# Mutating a nanobody against an ABM domain-containing protein

The target is an ABM domain-containing protein.

Target sequence: MIKVVAKHFMKVDRIHEFLERANELIEASLKEEGCISYGLYKDLNDSEVVTMIEEWKDMAALDNHKASEHFKRIVPSLNEFYEREGEINVYREI

Starting nanobody, numbered sequentially along the chain: QVQLVESGGGLVQAGGSLRLSCAASESISSIYVMGWFRQAPGPEREFVATIFIIDGSTYYRNSVKGRFTISRDNAKNTVYLQMNNMKPEDTAVYYCAALRPSRSRKSGPSSYWGQGTQVTVSS

Co-folded model of the target and the binder:
């Protein structure tokens, strides 16, 4: 099992619009064969931070996700909503 | 399907106040975030304010901070926009919006919009 934690620092006046477009990505990603979970989380201690937390069967499933039509279309379009560069960390279950 | 009905729009003089209401057809506890957008004649719809239902945190367009307040009443399934010290540039059709989170493989509409309510600020 592969876990992805993608922390994003939001333009706070764009959060609602970001959530709308991100929901489309979430819906499409949850339909992928190797997707275990895919969801967006609000940081309860930092109002500017939202985090995507994903679980994939294996690296092949994650690679297929990155090659998908919805990823290639939507993920670049989300960059306009970020105040600054975030963090993406990928973990393997041990 | 969530239906959103805005009310409380109208004519107000500059410096005056209005309170908009957005009633949801379902419990808003199942809704992630609700907010207000507005559209003046001409260009695109602009963000005004949003509230996260889970924790009550709020976000505002810079030009309305300190003048507008978004709030919720979960028992009435209603979100409000209190607009104080109104200016002619606040004139627009105001739309309520709601987002339901996409947390399952089951598909369904996740974004909902009201029909809009006109707000006009005269000088």
């Amino acid at each position: 099992m592969i876990k992805v934690v993608a922390k994003h620092f939001m333009k706070v006046d764009r959060i609602h619009e970001f959530l709308e477009r991100a929901n489309e990505l979430i819906e499409a990603s949850l339909k992928e064969e190797g997707c275990i979970s895919y969801g967006l989380y609000k940081d309860l201690n930092d109002s500017e931070v939202v985090t995507m937390i994903e679980e994939w069967k294996d690296m092949a499933a994650l690679d297929n996700h990155k090659a998908s039509e919805h990823f290639k279309r939507i993920v670049p379009s989300l960059n306009e909503f970020y105040e600054r560069e975030g963090e993406i960390n990928v973990y393997r279950e041990i | 399907q969530v239906q959103l009905v805005e009310s409380g729009g109208g004519l107000v003089q500059a410096g005056g106040s209005l309170r908009l209401s957005c009633a949801a057809s379902e419990s808003i506890s199942s809704i992630y975030v609700m907010g207000w957008f507005r559209q003046a004649p001409g260009p695109e719809r602009e963000f005004v304010a949003t509230i996260f239902i889970i924790d009550g945190s709020t976000y505002y367009r810079n030009s309305v901070k300190g003048r507008f307040t978004i709030s919720r009443d979960n028992a009435k399934n209603t979100v409000y926009l209190q607009m104080n010290n109104m200016k002619p540039e606040d004139t627009a059709v105001y739309y309520c919006a709601a987002l339901r989170p996409s947390r399952s493989r089951k598909s369904g509409p996740s974004s909902y919009w009201g029909q809009g309510t006109q707000v006009t600020v005269s000088s």

Every structure and effect described here is a computational prediction, and none comes from a binding experiment.

## Design 1: S to Y at position 102

S to Y at position 102, in CDR3, is predicted to be harmless, though no improvement. The serine has no consistent partner, whereas the tyrosine lies against the target's helical I26, E27 and L30. However, binder F47 and T50 stop packing against target H16, which may cancel the gain. The starting nanobody remains the parent sequence.

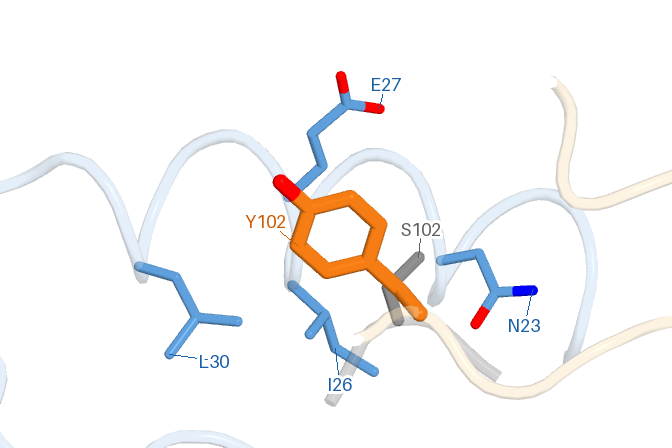
S to Y at position 102, with the old side chain in gray, the new one in orange, and target N23, I26, E27 and L30 in blue. In every panel, a dashed line is a polar contact in that particular model; some don't hold up in repeat predictions, and the text doesn't count them.

## Design 2: L to K at position 99

L to K at position 99, in CDR3, is expected to hurt badly. The leucine rests on target L19 and E20, and with lysine no reliable complex is predicted. A positive charge might seem a good match for E20, but the position probably needs a nonpolar side chain to cover L19. Leucine stays.

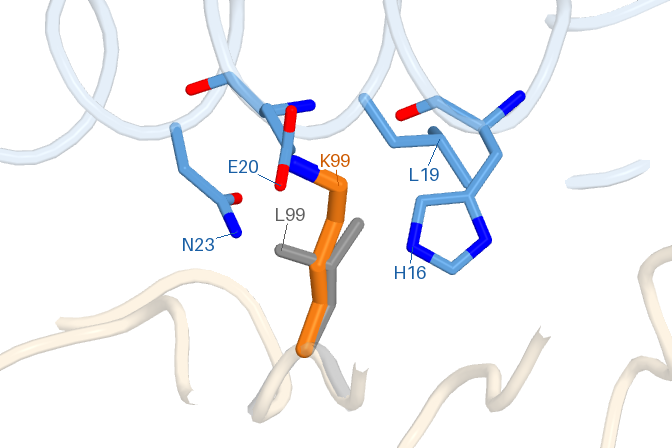
L to K at position 99, overlaid on the parent's pose, with target H16, L19, E20 and N23.

## Design 3: Y to R at position 59 and S to D at position 111

Y to R at position 59 (CDR2), together with S to D at position 111 (CDR3), is predicted to be very harmful. In the parent sequence, Y59 packs against target V12, I15, K42 and S47 and hydrogen bonds to the S47 backbone, while S111 hydrogen bonds to target E20.

The mutant has no dependable pose to inspect. Either mutation could introduce repulsion, arginine near K42 or aspartate near E20, and both are discarded.

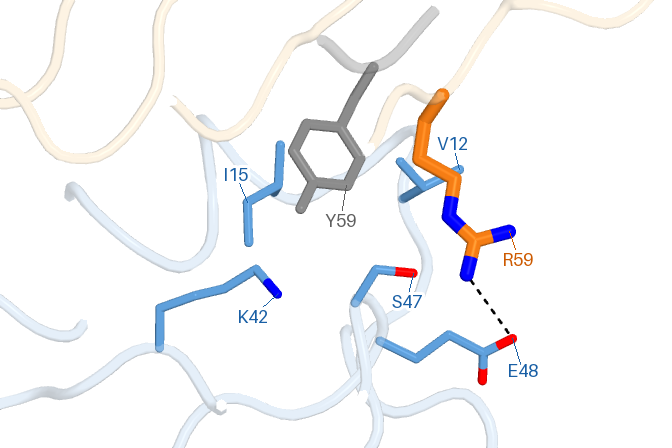
Y to R at position 59, with target V12, I15, K42, S47 and E48.

## Design 4: S to N at position 57

S to N at position 57, in CDR2, is expected to hurt. Serine hydrogen bonds to K42 on a target strand, but asparagine only grazes K42 and S47. Although also polar, its longer amide side chain seems poorly placed to make that bond. The parent sequence keeps serine.

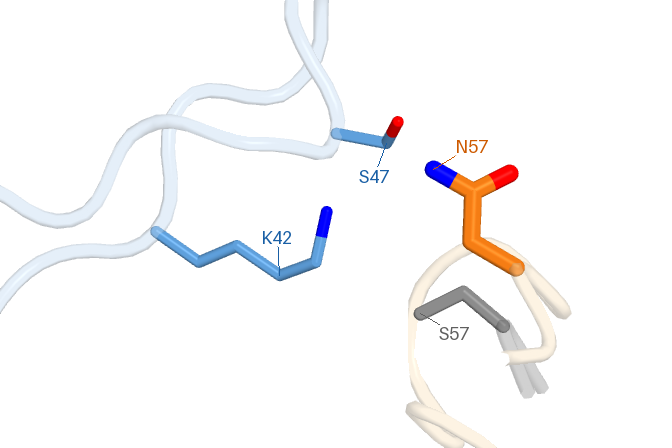
S to N at position 57, beside target K42 and S47.

## Design 5: S to V at position 102 and S to G at position 110

Two CDR3 mutations, S to V at position 102 and S to G at position 110, are together expected to help. Unlike serine, V102 settles against target N23, I26 and E27. Position 110 only brushes N23, before and after. Elsewhere, binder V33 gains packing with target H16, R105 with L30, and S111 with E20.

A compact nonpolar group may suit this helix face, and glycine may give the loop more freedom. Tyrosine also reaches the helix without a benefit, so contact alone is not enough, and neither mutation can take sole credit. This design becomes the parent sequence.

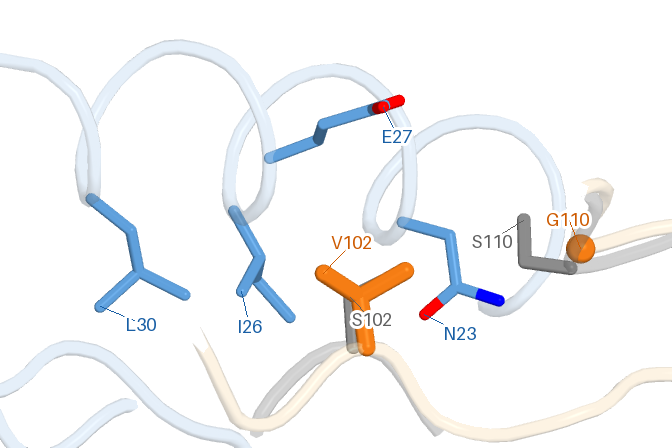
S to V at position 102 and S to G at position 110, with target N23, I26, E27 and L30.

## Design 6: D to E at position 55 and G to P at position 110

Combining D to E at position 55 (CDR2) with G to P at position 110 (CDR3) is predicted to be harmful. E55 keeps the salt bridge to target K42 and adds packing there. P110 presses against target N23, and binder Y59 gains a hydrogen bond to K42.

These contacts do not explain the decline. Proline may constrain the loop awkwardly, or the longer acid may fit less comfortably. Neither is kept.

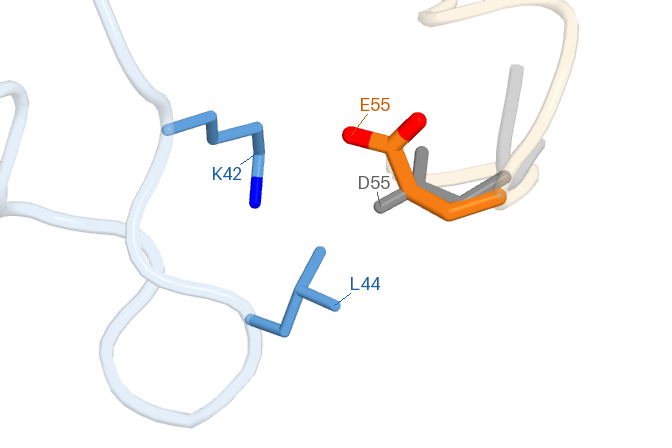
D to E at position 55, with target K42 and L44.

## Design 7: S to T at position 57

S to T at position 57 is predicted to be harmless. Threonine preserves the hydrogen bond to target K42 and adds packing against it, while binder Y59 loses its own packing there. Taken with the asparagine result, this suggests that a hydroxyl close to the backbone is what matters. With no net gain, serine stays.

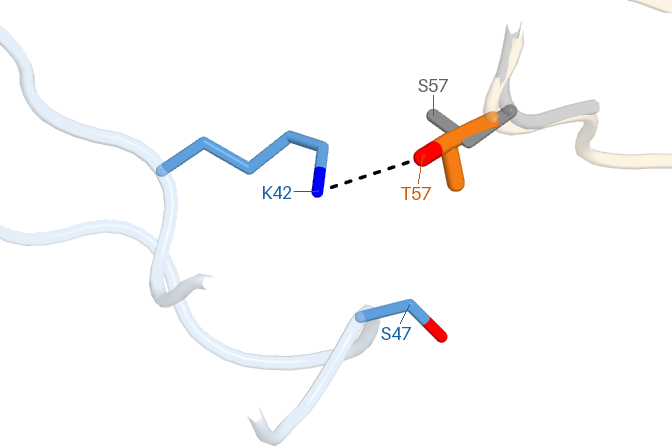
S to T at position 57, beside target K42 and S47.

## Design 8: F to Q at position 52 and S to H at position 107

F to Q at position 52 (CDR2), paired with S to H at position 107 (CDR3), is expected to hurt severely. The parent's F52 lies across target I15, L19 and the K42 side chain, whereas S107 only skims target E27. No trustworthy pose emerges for the mutant. Putting a polar amide on that largely nonpolar patch is the likelier problem, although the histidine may contribute. Both are dropped.

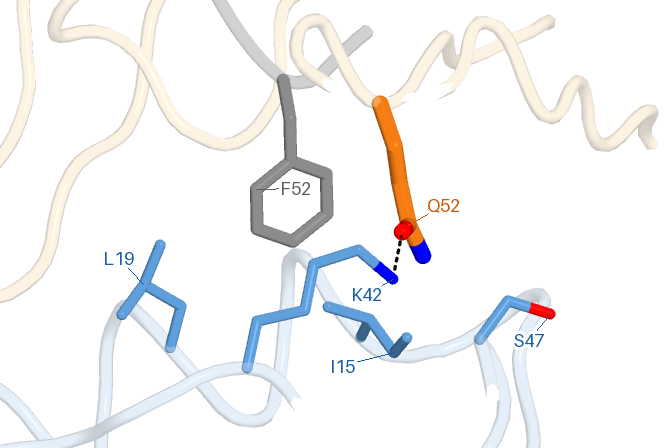
F to Q at position 52, with target I15, L19, K42 and S47.

## Design 9: G to A at position 108

G to A at position 108, in CDR3, is predicted to be helpful. Glycine has no lasting contact, and alanine makes only a glancing one with target E27, but the neighboring binder P109 now packs against E27. Alanine allows fewer backbone conformations, so it may steady the loop against the helix. A108 joins the parent sequence.

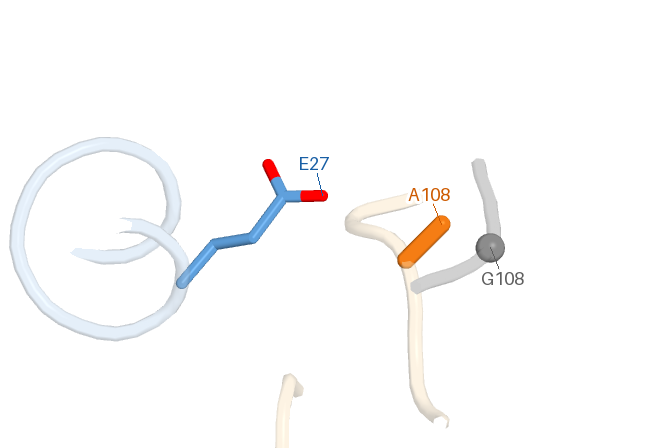
G to A at position 108, near target E27.

## Design 10: Y to H at position 32 and S to D at position 111

Y to H at position 32 (CDR1), along with S to D at position 111, is expected to hurt a great deal. Y32 packs against target L19, and histidine loses that contact. D111 still touches target E20, but replaces serine's hydrogen bond with a close approach of negative charges. Binder F47 also loses its packing with target H16, although the V102 backbone gains a hydrogen bond to N23.

Both designs containing D111 fare very poorly, which fits repulsion from E20, but each carries another suspect mutation. The parent sequence is unchanged.

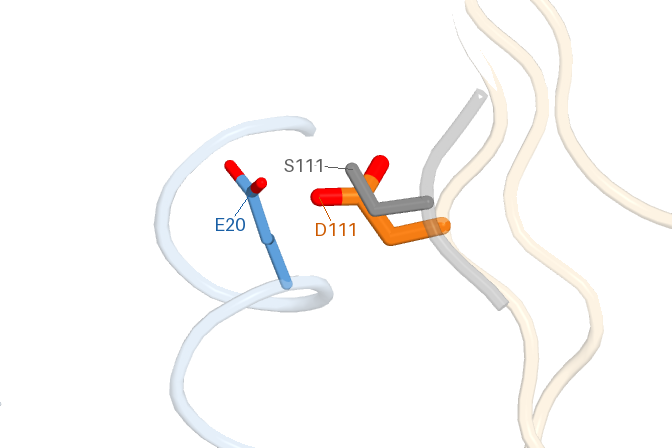
S to D at position 111, next to target E20.

## Design 11: L to R at position 99

L to R at position 99 is predicted to be strongly harmful. Leucine in this parent covers target H16, L19 and E20. Arginine keeps the L19 packing and hydrogen bonds to N23, without forming a salt bridge to E20.

CDR3 appears to rearrange. Binder R100 loses its backbone bond to N23, V102 loses packing with N23 and E27, and R103 forms a backbone bond with target Y38. As with lysine, a long charged side chain seems a poor substitute in this snug spot, so leucine is retained.

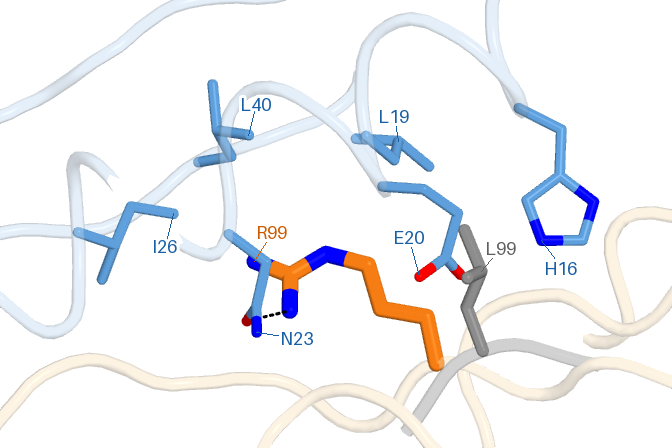
L to R at position 99, with target H16, L19, E20, N23, I26 and L40.

## Design 12: F to Y at position 52 and V to G at position 102

Together, F to Y at position 52 and V to G at position 102 are expected to hurt substantially. Y52 still meets target I15 and K42 but loses L19. G102 gives up valine's packing on the helix and only grazes target I26 and Y38 to L40. Binder R103 picks up contacts with target Y38, L40 and Y41, while V33 and F47 lose packing with H16, and F37 with E17.

The added hydroxyl, the missing valine side chain, or both could be shifting the interface. Neither mutation is carried forward.

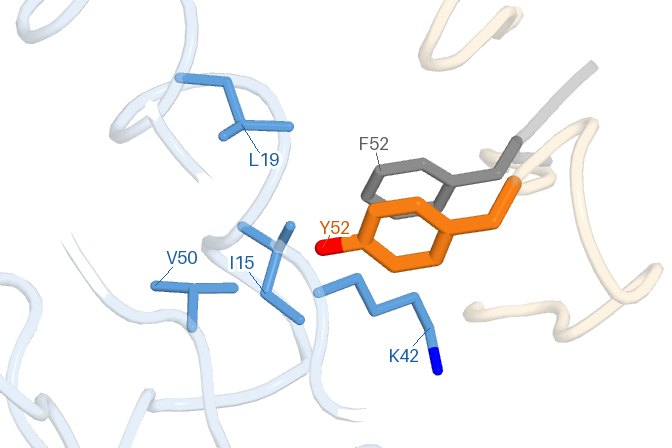
F to Y at position 52, with target I15, L19, K42 and V50.

## Design 13: V to S at position 33

V to S at position 33, in CDR1, is predicted to be very harmful. Valine packs against target H16 and L19, which serine scarcely reaches. Binder F47 and T50 also lose their contacts with H16, including the T50 hydrogen bond. Valine's nonpolar bulk probably helps seat this helix for the surrounding residues, and it stays in the parent sequence.

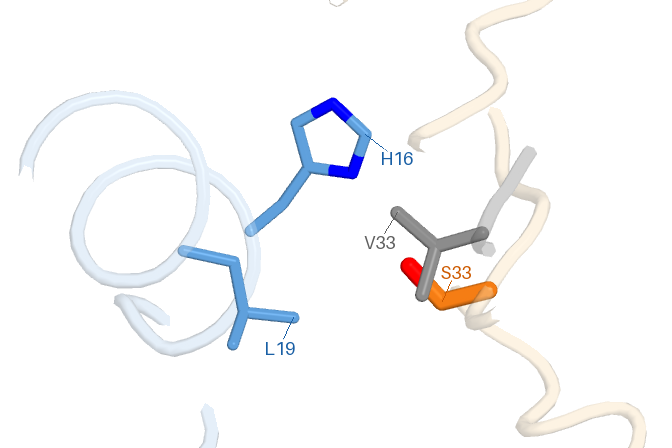
V to S at position 33, with target H16 and L19.

## Design 14: G to D at position 35

G to D at position 35, in CDR1, is expected to help. Glycine makes little contact with target H16, whereas aspartate packs against it and forms a hydrogen bond. A carboxylate is a good acceptor for a histidine NH, which plausibly explains the gain.

The surroundings adjust too. Binder V33 and F47 give up packing with H16, and F37 with E17. F47 gains target V12, and D55 and Y59 engage K42 more fully. This design is the new parent sequence.

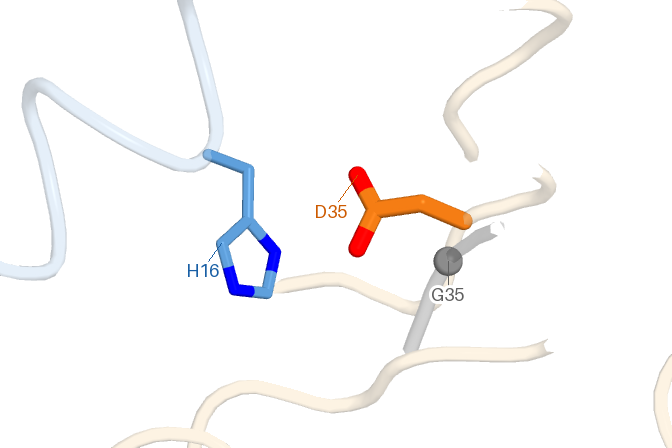
G to D at position 35, next to target H16.

## Design 15: P to L at position 101

P to L at position 101, in CDR3, is expected to hurt. Proline only brushes target N23, while leucine reaches L19 and L40, and binder R105 gains contacts with target L30 and C35. In exchange, binder F52 loses L19, F47 loses V12, and Y59 loses its hydrogen bond to K42.

Leucine may compete with F52 for the same surface, or the loop may miss proline's rigidity. Proline is kept.

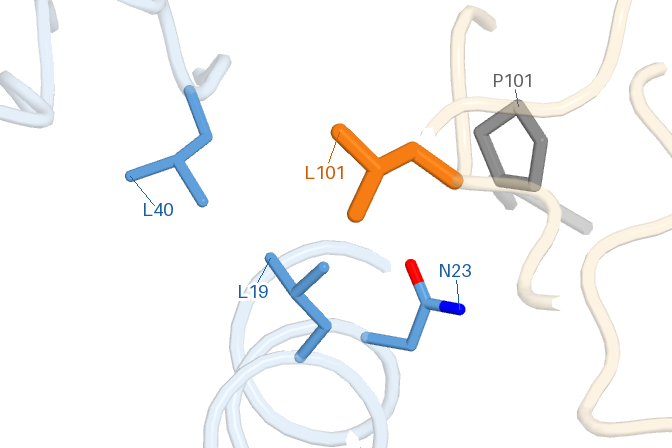
P to L at position 101, with target L19, N23 and L40.

## Design 16: I to G at position 54 and P to L at position 101

I to G at position 54 (CDR2), combined with P to L at position 101, is predicted to be harmful. Glycine removes a marginal contact with target K42. L101 again packs against target L19 and L40, with the same losses at binder F47, F52 and Y59. Since L101 is unfavorable alone, it could account for the result, and G54 offers no rescue. The parent sequence stands.

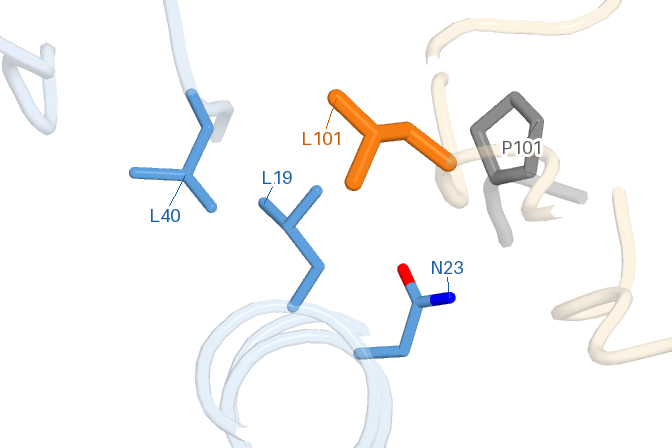
P to L at position 101 in the double mutant, with target L19, N23 and L40.

## Design 17: D to E at position 35 and S to T at position 111

D to E at position 35 with S to T at position 111 is predicted to be harmless, with no clear gain. E35 hydrogen bonds to and packs against target H16, as aspartate does. T111 keeps serine's hydrogen bonds to H16 and E20 and adds packing with H16, while binder Y32 gains a bond to target N23. Preserving the carboxylate and the hydroxyl probably explains the tolerance. The parent sequence is not replaced.

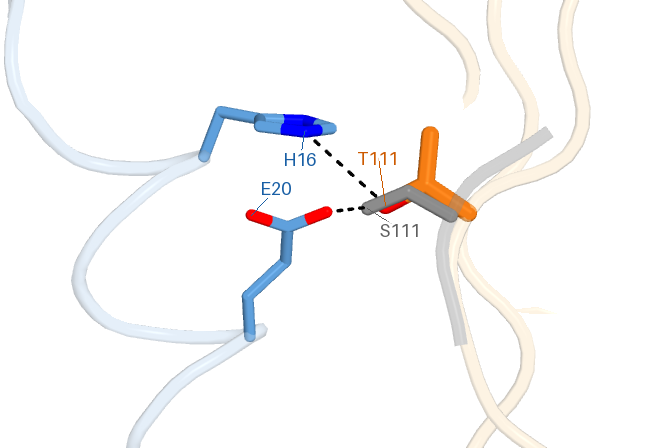
S to T at position 111, with target H16 and E20.

## What this target wants from a binder

Design 14 is the best overall, with a confidently modeled interface and a large predicted improvement over the start. It carries G to D at position 35, S to V at position 102, G to A at position 108 and S to G at position 110.

Final sequence: QVQLVESGGGLVQAGGSLRLSCAASESISSIYVMDWFRQAPGPEREFVATIFIIDGSTYYRNSVKGRFTISRDNAKNTVYLQMNNMKPEDTAVYYCAALRPVRSRKSAPGSYWGQGTQVTVSS

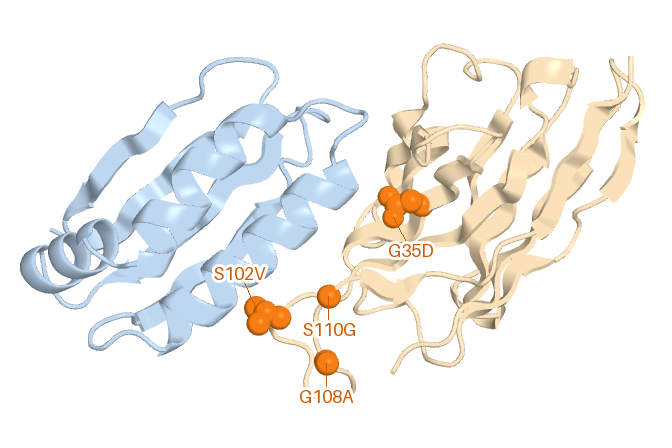
The final complex, with the target in pale blue, the binder in pale orange, and side chains that differ from the start as orange spheres.

The predictions favor nonpolar cover for target I15 and L19. Binder V33 and L99 have the clearest support from single mutations, with Y32 and F52 sharing this surface and Y59 extending it toward target V12 and S47. Further along the helix, V102 against I26 and E27 is favored together with G110, as is A108 in the same loop.

The preferred polar residues each have a specific partner. Target H16 suits an acid at binder position 35, and H16 and E20 together suit a small hydroxyl side chain at 111. Target K42 pairs with D55 and with serine or threonine at 57.

The predictions argue against lysine or arginine at binder position 99, serine at 33, asparagine at 57 and leucine at 101. Aspartate at 111 and replacements for Y32, F52 or Y59 also look risky, though they appear only in double mutants. Extra contacts are not automatically favorable, especially when they cost existing ones around target L19 and K42.